# Designing a minibinder for 4-carboxymuconolactone decarboxylase

The target was a bacterial 4-carboxymuconolactone decarboxylase.

Target sequence: MAQDSYQKGLDKLMEYTLTSNDDISTHLKITEDLKDLAPDVGKYIIEFAYGDIYSRPGLTNKQRALVTISSLVTQGTEPQLELHLNTGLTAGLEPNEIVESIIQLIPYTGFPRVLNALSVAKKVFAQRDVEVEADEKELVENK

Starting binder: SLLSEEEQKQFEKLVAKIKSGEMSTKMAIKFLMFMMSVSDPEASATEEAKEKFRKILEKLYKKAQ

Folding the sequences together gives this model.
Amino acid sequence: MAQDSYQKGLDKLMEYTLTSNDDISTHLKITEDLKDLAPDVGKYIIEFAYGDIYSRPGLTNKQRALVTISSLVTQGTEPQLELHLNTGLTAGLEPNEIVESIIQLIPYTGFPRVLNALSVAKKVFAQRDVEVEADEKELVENK
Amino acid sequence: SLLSEEEQKQFEKLVAKIKSGEMSTKMAIKFLMFMMSVSDPEASATEEAKEKFRKILEKLYKKAQ
């Protein structure tokens, strides 16, 4: 039996290494916040975005992240940009690759969008460093 | 309480990723809370749910040794 889109979506989402990142927290917050208004949004995220679109062949997880980041920088949707910068790091993008990809957009979307996006990227990089330190402290305290 | 066969499989996948170092226990708990939130419109991402998932993962982690 072929795996359905929901299960494919869960499996694809698991391909992202979740150590020291907060992508799942953002998806959880969105789903919880919208539960009484739009309860199916989380399901569509899993099934359609991850199960159907992200699971298509032809691009790696890193390549997909660069495409997504470029779109969100240009749109200026900073909460979603913050999420997908985290996704990109989990997919294996280095911070310098992200910075260079955002700088590449200056000729096409202009300085204001790029400068805002670089500020969001700086915040994400700092947050992931803090989360790594906190996780290491918890492991030491629990042994 | 009894886990469904599908839930049991998901917990086992998460335990394997914890053992391999690919996923922290903190993130595995968040993954489970997200699945619960999506699959059960009456469930809430509470501290009680978080603690329940932590205990289940710890139990399965010990059994997988």

Every structure and outcome described here came from a model's prediction, and none was measured experimentally.

## Mutant 1

Per the model, Glu6→Ala/Lys30→Asp probably did not alter affinity for the target. Binder Glu6 had only grazed target Gln7, so alanine gave up little. At binder position 30, aspartate lost lysine's salt bridge to target Asp22 but kept a hydrogen bond to target Ser25, which binder Lys26 now bonded as well. These changes may have offset each other, and the starting design remained the running best.

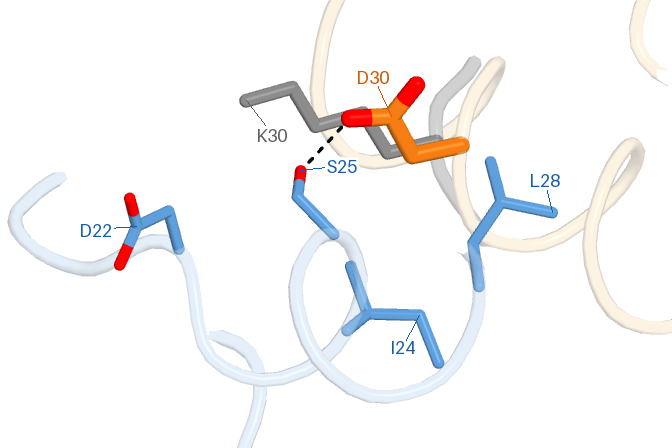
Lys30→Asp, with the old side chain in gray, the new one in orange, and target Asp22, Ile24, Ser25 and Leu28 in blue. These views use one predicted model apiece and draw its polar contacts as dashes; a bond that most other predictions lack is treated as absent in the text.

## Mutant 2

Given Gln10→Thr/Met27→Asn, the mutant was expected to surpass the running best in binding. Met27, in the binder's second helix, had simply rested against target Asn21, whereas asparagine hydrogen-bonded to the backbone of target Leu18 and Asn21. A short amide suits a loop with exposed backbone groups. In the binder's first helix, Thr10 traded a hydrogen bond to target Gln7 for contact with target Met14. Either substitution could have helped, and both were carried forward.

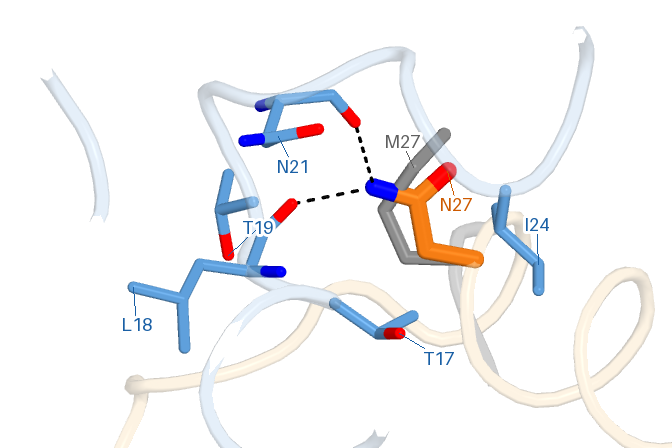
Met27→Asn beside target Leu18, Thr19 and Asn21.

## Mutant 3

Against the target, Lys30→Asp/Ser37→Met was predicted to perform on par with the running best. Binder Asp30 again gave up the salt bridge, while settling against target Ile24, Ser25 and Leu28. Binder Met37 replaced a hydrogen bond to target Glu32 with packing. The exchange appeared roughly even, and neither substitution was kept.

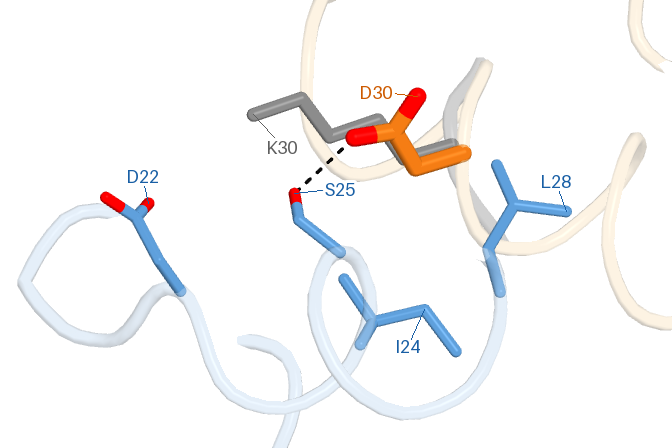
Lys30→Asp among target Asp22, Ile24, Ser25 and Leu28.

## Mutant 4

Lys17→Ile/Met33→Leu made predicted binding weaker. Binder Lys17 had lain against target Met14, but isoleucine touched target Leu18 instead, and the binder's loop residues Glu22 and Ser24 lost their backbone hydrogen bonds to target Thr19. Binder Leu33 preserved the contact with target Leu28, so the loosened loop seemed the likelier cause. The pair was dropped.

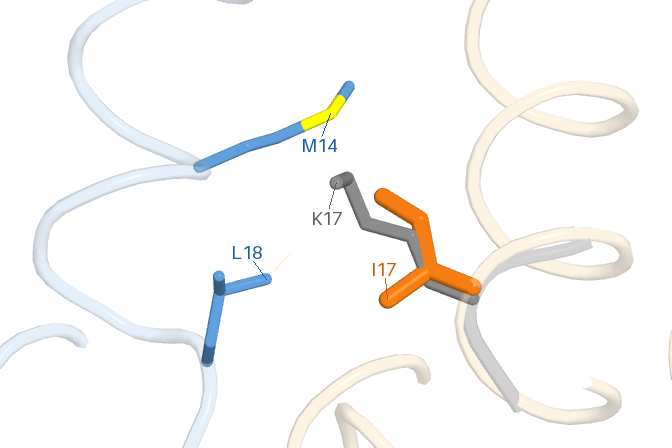
Lys17→Ile near target Met14 and Leu18, with the old binder laid onto the new pose.

## Mutant 5

With Lys30→Asp/Met33→Ala in place, the binder was modelled to bind more tightly. Its Asp30 gave up the salt bridge to target Asp22, kept the hydrogen bond to target Ser25 and reached target Leu28, which the small Ala33 still touched. Binder Lys26, Asn27 and Phe34 gained contacts with target Ser25, Ile24 and Gly42, respectively.

Asp30 had already appeared in two ties, so trimming position 33 may have helped the second helix settle, although alanine was never tested alone. This mutant became the running best.

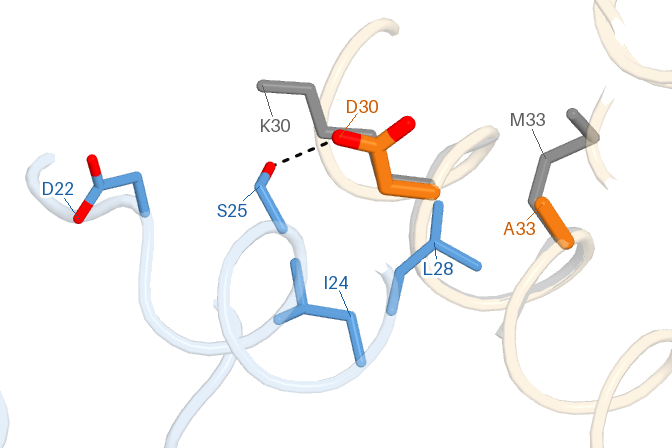
Lys30→Asp/Met33→Ala facing target Asp22, Ile24, Ser25 and Leu28.

## Mutant 6

According to the model, Ser24→Thr/Ser37→Trp probably lowered affinity sharply. No reliable pose emerged, so the new contacts were unknown. Binder Ser24 had held target Thr19, while Ser37 had hydrogen-bonded to target Glu32 and Lys35. A bulky, rigid tryptophan may not have fitted that polar site, though threonine could have contributed. Both were discarded.

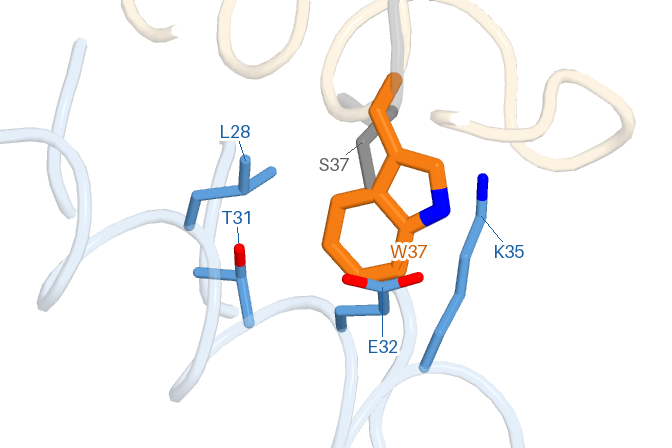
Ser37→Trp beside target Leu28, Thr31, Glu32 and Lys35.

## Mutant 7

Given Lys17→Tyr/Glu22→Val, the mutant was expected to fall short of the running best. Binder Tyr17 touched target Met14 and Leu18, but Val22 lacked the backbone hydrogen bonds that Glu22 had made to target Thr19. As in mutant 4, extra packing at position 17 apparently could not make up for a less well anchored loop. Mutant 5 stayed the running best.

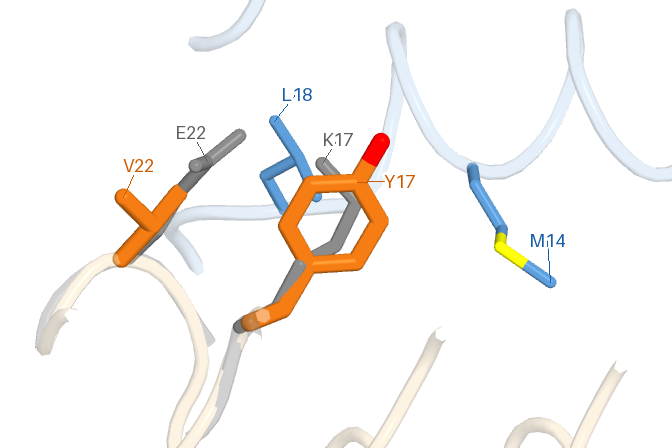
Lys17→Tyr/Glu22→Val near target Met14 and Leu18.

## Mutant 8

The Ala33→Tyr/Ser37→Arg mutant was predicted to perform far worse than the running best. Binder Arg37 formed a salt bridge with target Glu32 but also brought its positive charge close to target Lys35. Binder Tyr33 still met target Leu28, yet Lys26, Asn27 and Asp30 along the same binder helix each lost a contact. Repulsion and added bulk may have shifted that helix, and the pair was left behind.

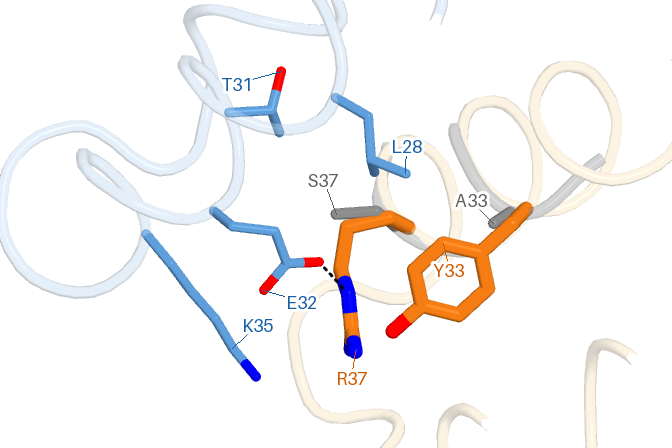
Ala33→Tyr/Ser37→Arg opposite target Leu28, Thr31, Glu32 and Lys35.

## Mutant 9

Gly21→Gln/Ala33→Leu made little difference to computed binding. The binder's Gln21 and Met23 gained backbone hydrogen bonds to target Thr19, while its Glu22 lost contact with target Leu18. Leucine at binder position 33 touched target Leu28 just as alanine had, suggesting some tolerance for size there. Neither substitution was kept.

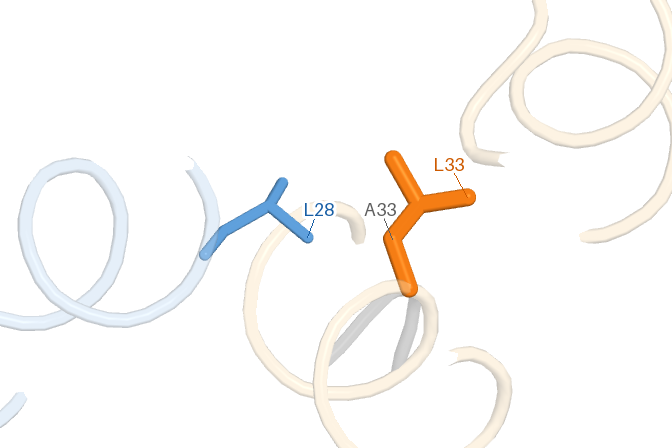
Ala33→Leu next to target Leu28.

## Mutant 10

Once Asn27→Gln/Ala33→Glu was introduced, the binder was predicted to bind much more loosely, and it could not be placed with confidence. Glutamine's extra carbon may have spoiled the hydrogen bonds from binder position 27 to the target's loop backbone. Glutamate also put a charge where alanine had faced the hydrophobic target Leu28. The two effects could not be separated, and both substitutions were dropped.

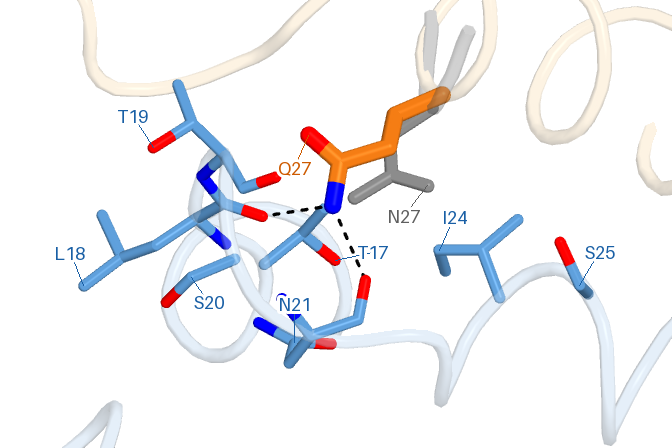
Asn27→Gln beside target Thr17 through Asn21, Ile24 and Ser25.

## Mutant 11

Per the model, Thr10→Tyr/Ser24→Asn probably boosted affinity. Binder Thr10 had scarcely reached target Met14, but tyrosine lay against target Leu10 and Met14 and hydrogen-bonded to target Asp11. A ring tipped with a hydroxyl suits such a greasy patch with a charged rim. Binder Glu7 also gained a hydrogen bond to target Tyr6.

Binder Asn24 held target Thr19 much as serine had, so the contacts pointed toward tyrosine without isolating it. Both substitutions entered the running best.

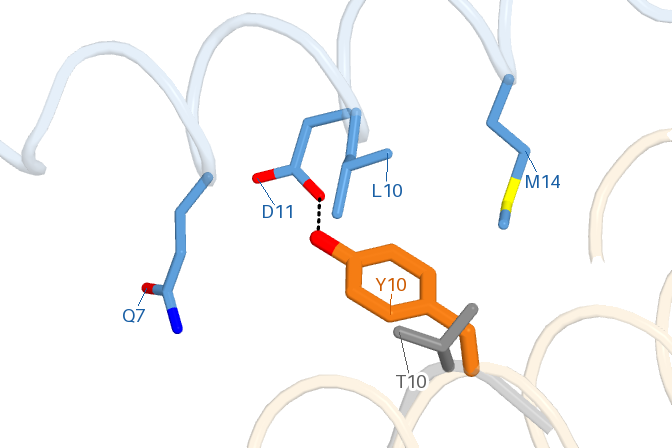
Thr10→Tyr among target Gln7, Leu10, Asp11 and Met14.

## Mutant 12

Given Glu6→Thr/Thr46→Ala, the mutant was expected to bind less well than the running best. Neither position made firm contact before or after, so the effect was probably indirect. The binder's first helix gained hydrogen bonds to target Gln7 but lost the one to target Tyr6. Binder Ala45 also lost its contact with target Leu28 and its backbone bond to target Glu32. The pair was not kept.

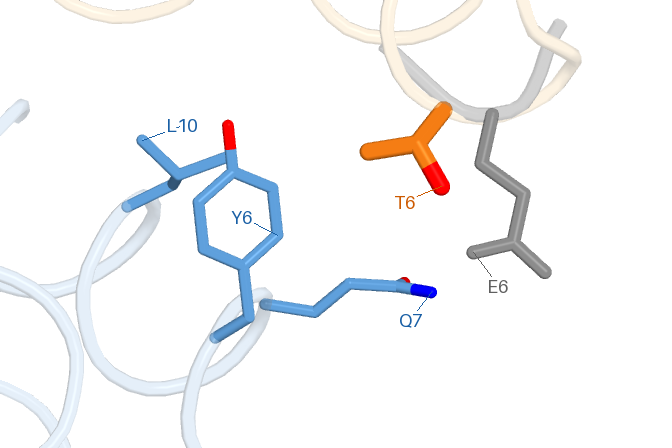
Glu6→Thr near target Tyr6, Gln7 and Leu10.

## Mutant 13

Against the target, Lys9→Arg/Thr46→Ala was modelled to perform far worse than the running best. Both new side chains only brushed the target. Elsewhere, despite a few new contacts, binder Asn24 let go of target Thr19 and binder Glu7 lost its bond to target Tyr6. These shifts did not readily explain so large a drop. Ala46 had now featured in two setbacks, though never alone, and the running best stood.

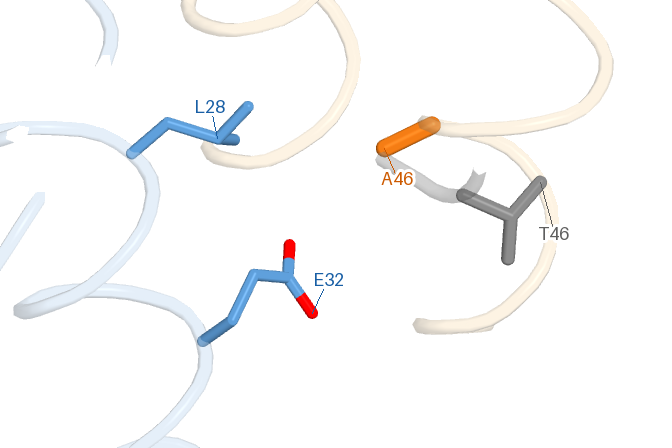
Thr46→Ala near target Leu28 and Glu32, with the old binder laid onto the new pose.

## Mutant 14

Ser37→Met/Ala45→Asp left predicted binding about the same. Binder Met37 lost serine's side-chain hydrogen bonds but lay along target Thr31, Glu32 and Lys35 and kept the backbone bond to Lys35. Binder Asp45 came away from the target, while neighboring Thr46 took up contact with target Glu32. As in mutant 3, a flexible, uncharged side chain seemed acceptable at position 37. Neither substitution was carried forward.

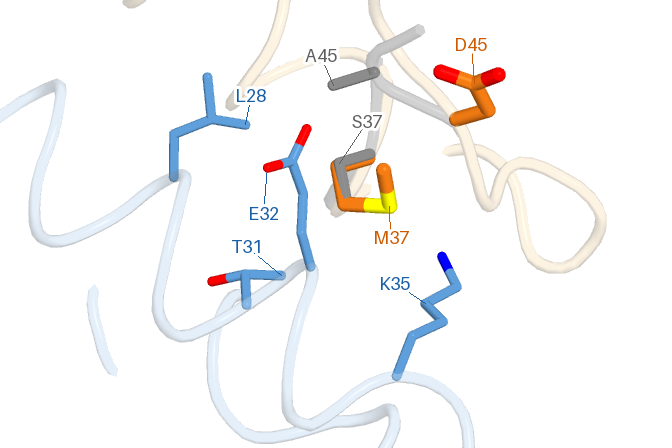
Ser37→Met/Ala45→Asp beside target Leu28, Thr31, Glu32 and Lys35.

## Mutant 15

With Asn24→Ser/Ser44→Thr in place, the binder was expected to bind as before. Its position 24 held target Thr19 either way, and position 44 still only skimmed target Glu32. Restoring serine at no apparent cost strengthened the inference that Tyr10 had driven the gain in mutant 11, which remained the running best.

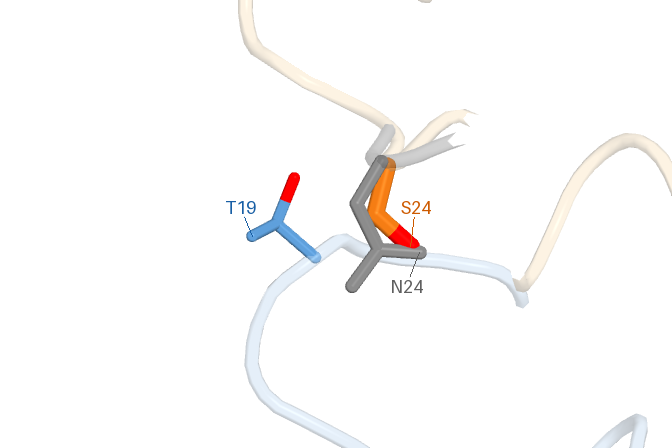
Asn24→Ser next to target Thr19.

## Mutant 16

By the model's estimate, Phe34→Gln/Ser44→Glu probably lowered affinity greatly, and no dependable pose was found. Binder Phe34 had nestled in a largely hydrophobic pocket that included target Leu13, Ile24, Leu28, Ile45 and Ile46. Since binder Ser44 had hardly touched the target, replacing that ring with a polar amide was the more plausible cause. The mutant was discarded.

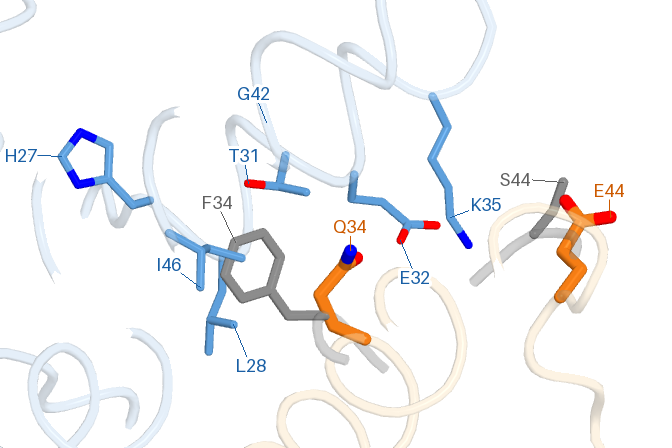
Phe34→Gln/Ser44→Glu with target residues including His27, Leu28, Glu32 and Ile46.

## Mutant 17

Given Asp30→Lys/Ser37→Lys, the mutant was expected to fall far short of the running best. Its placement was too uncertain to read contacts from. Earlier binders had accommodated Lys30, which cast more suspicion on Lys37. Like arginine in mutant 8, it may have been repelled by target Lys35. Neither lysine was kept.

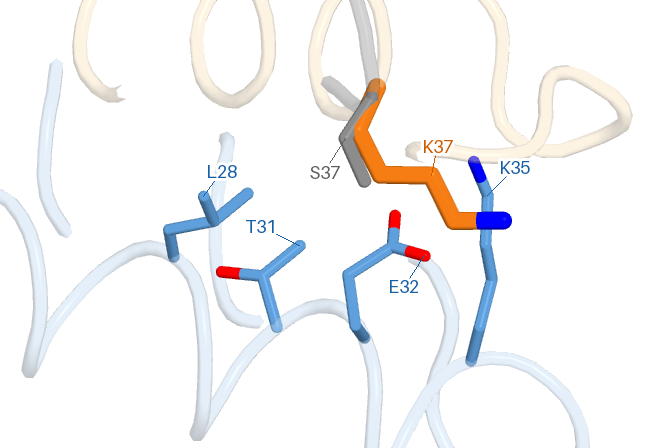
Ser37→Lys near target Leu28, Thr31, Glu32 and Lys35, with the mutant laid onto the earlier design's pose.

## Mutant 18

The Met23→Tyr/Ala33→Leu mutant was computed to perform much worse than the running best. Binder Tyr23 added hydrogen bonds to target Thr17 and contact with target Leu18, but binder Asn24 lost its hold on target Thr19, and binder Glu7 its bond to target Tyr6. Leu33 still touched target Leu28 and had been tolerated in mutant 9, so the tyrosine may have displaced the binder's loop. The pair was dropped.

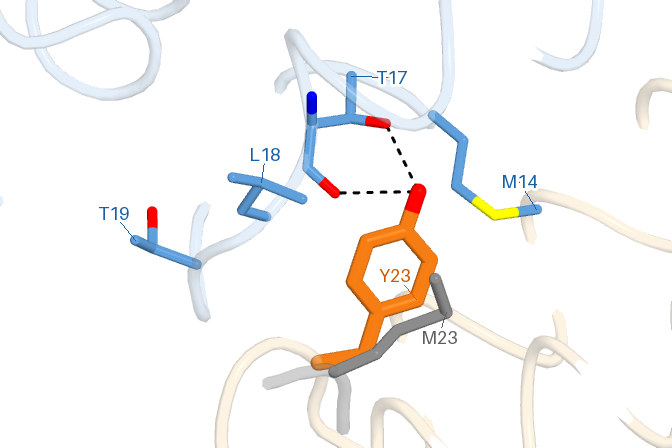
Met23→Tyr beside target Met14, Thr17, Leu18 and Thr19.

## Mutant 19

Met23→Arg/Phe31→Leu made predicted binding far weaker and left no trustworthy pose. Binder Phe31 had spanned target Leu10, Leu13, Met14, Thr17 and Ile24, a surface that the smaller leucine might not cover. Arginine also introduced a charge where binder Met23 had rested on target Thr17. Either could have been responsible, and neither was kept.

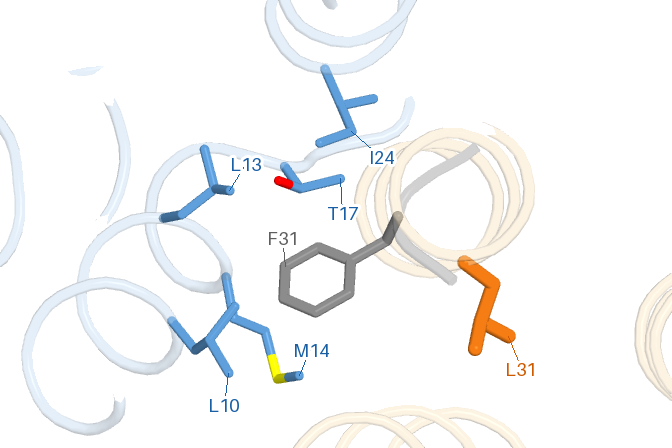
Phe31→Leu among target Leu10, Leu13, Met14, Thr17 and Ile24, with the mutant laid onto the earlier design's pose.

## What this target wants from a binder

The best design overall was mutant 11: SLLSEEEQKYFEKLVAKIKSGEMNTKNAIDFLAFMMSVSDPEASATEEAKEKFRKILEKLYKKAQ

It differed from the start by Gln10→Tyr/Ser24→Asn/Met27→Asn/Lys30→Asp/Met33→Ala and was predicted to bind far better, with a confidently modelled interface.

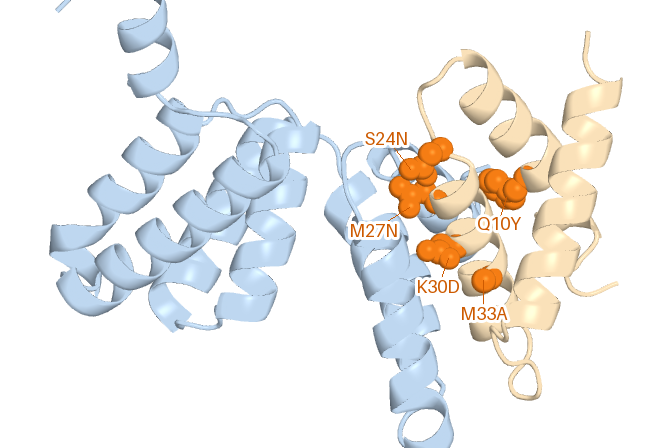
The final complex, with the target in pale blue, the binder in pale orange and the side chains that differ from the start as orange spheres.

The predictions favored an aromatic core. Binder Phe31 and Phe34 covered the target's hydrophobic surface, and Tyr10 extended that coverage while bonding to target Asp11. Both mutants that replaced a core phenylalanine fared much worse, though each carried a second substitution.

Along the target's loop, they favored hydrogen bonds involving backbone: binder positions 22 and 24 held target Thr19, with serine or asparagine serving at 24, and binder Asn27 reached target Leu18 and Asn21. Mutants that lost bonds to Thr19 were predicted to bind more weakly even when they added contacts nearby.

On the binder's second helix, the favored combination was Asp30 facing target Ser25 and Ala33 facing target Leu28, with uncharged serine or methionine at position 37 beside target Glu32 and Lys35. With the caveat that substitutions always came in pairs, the predictions argued against tyrosine or glutamate at binder position 33, tryptophan or a positive charge at 37, and replacing Lys17, Met23 or Thr46.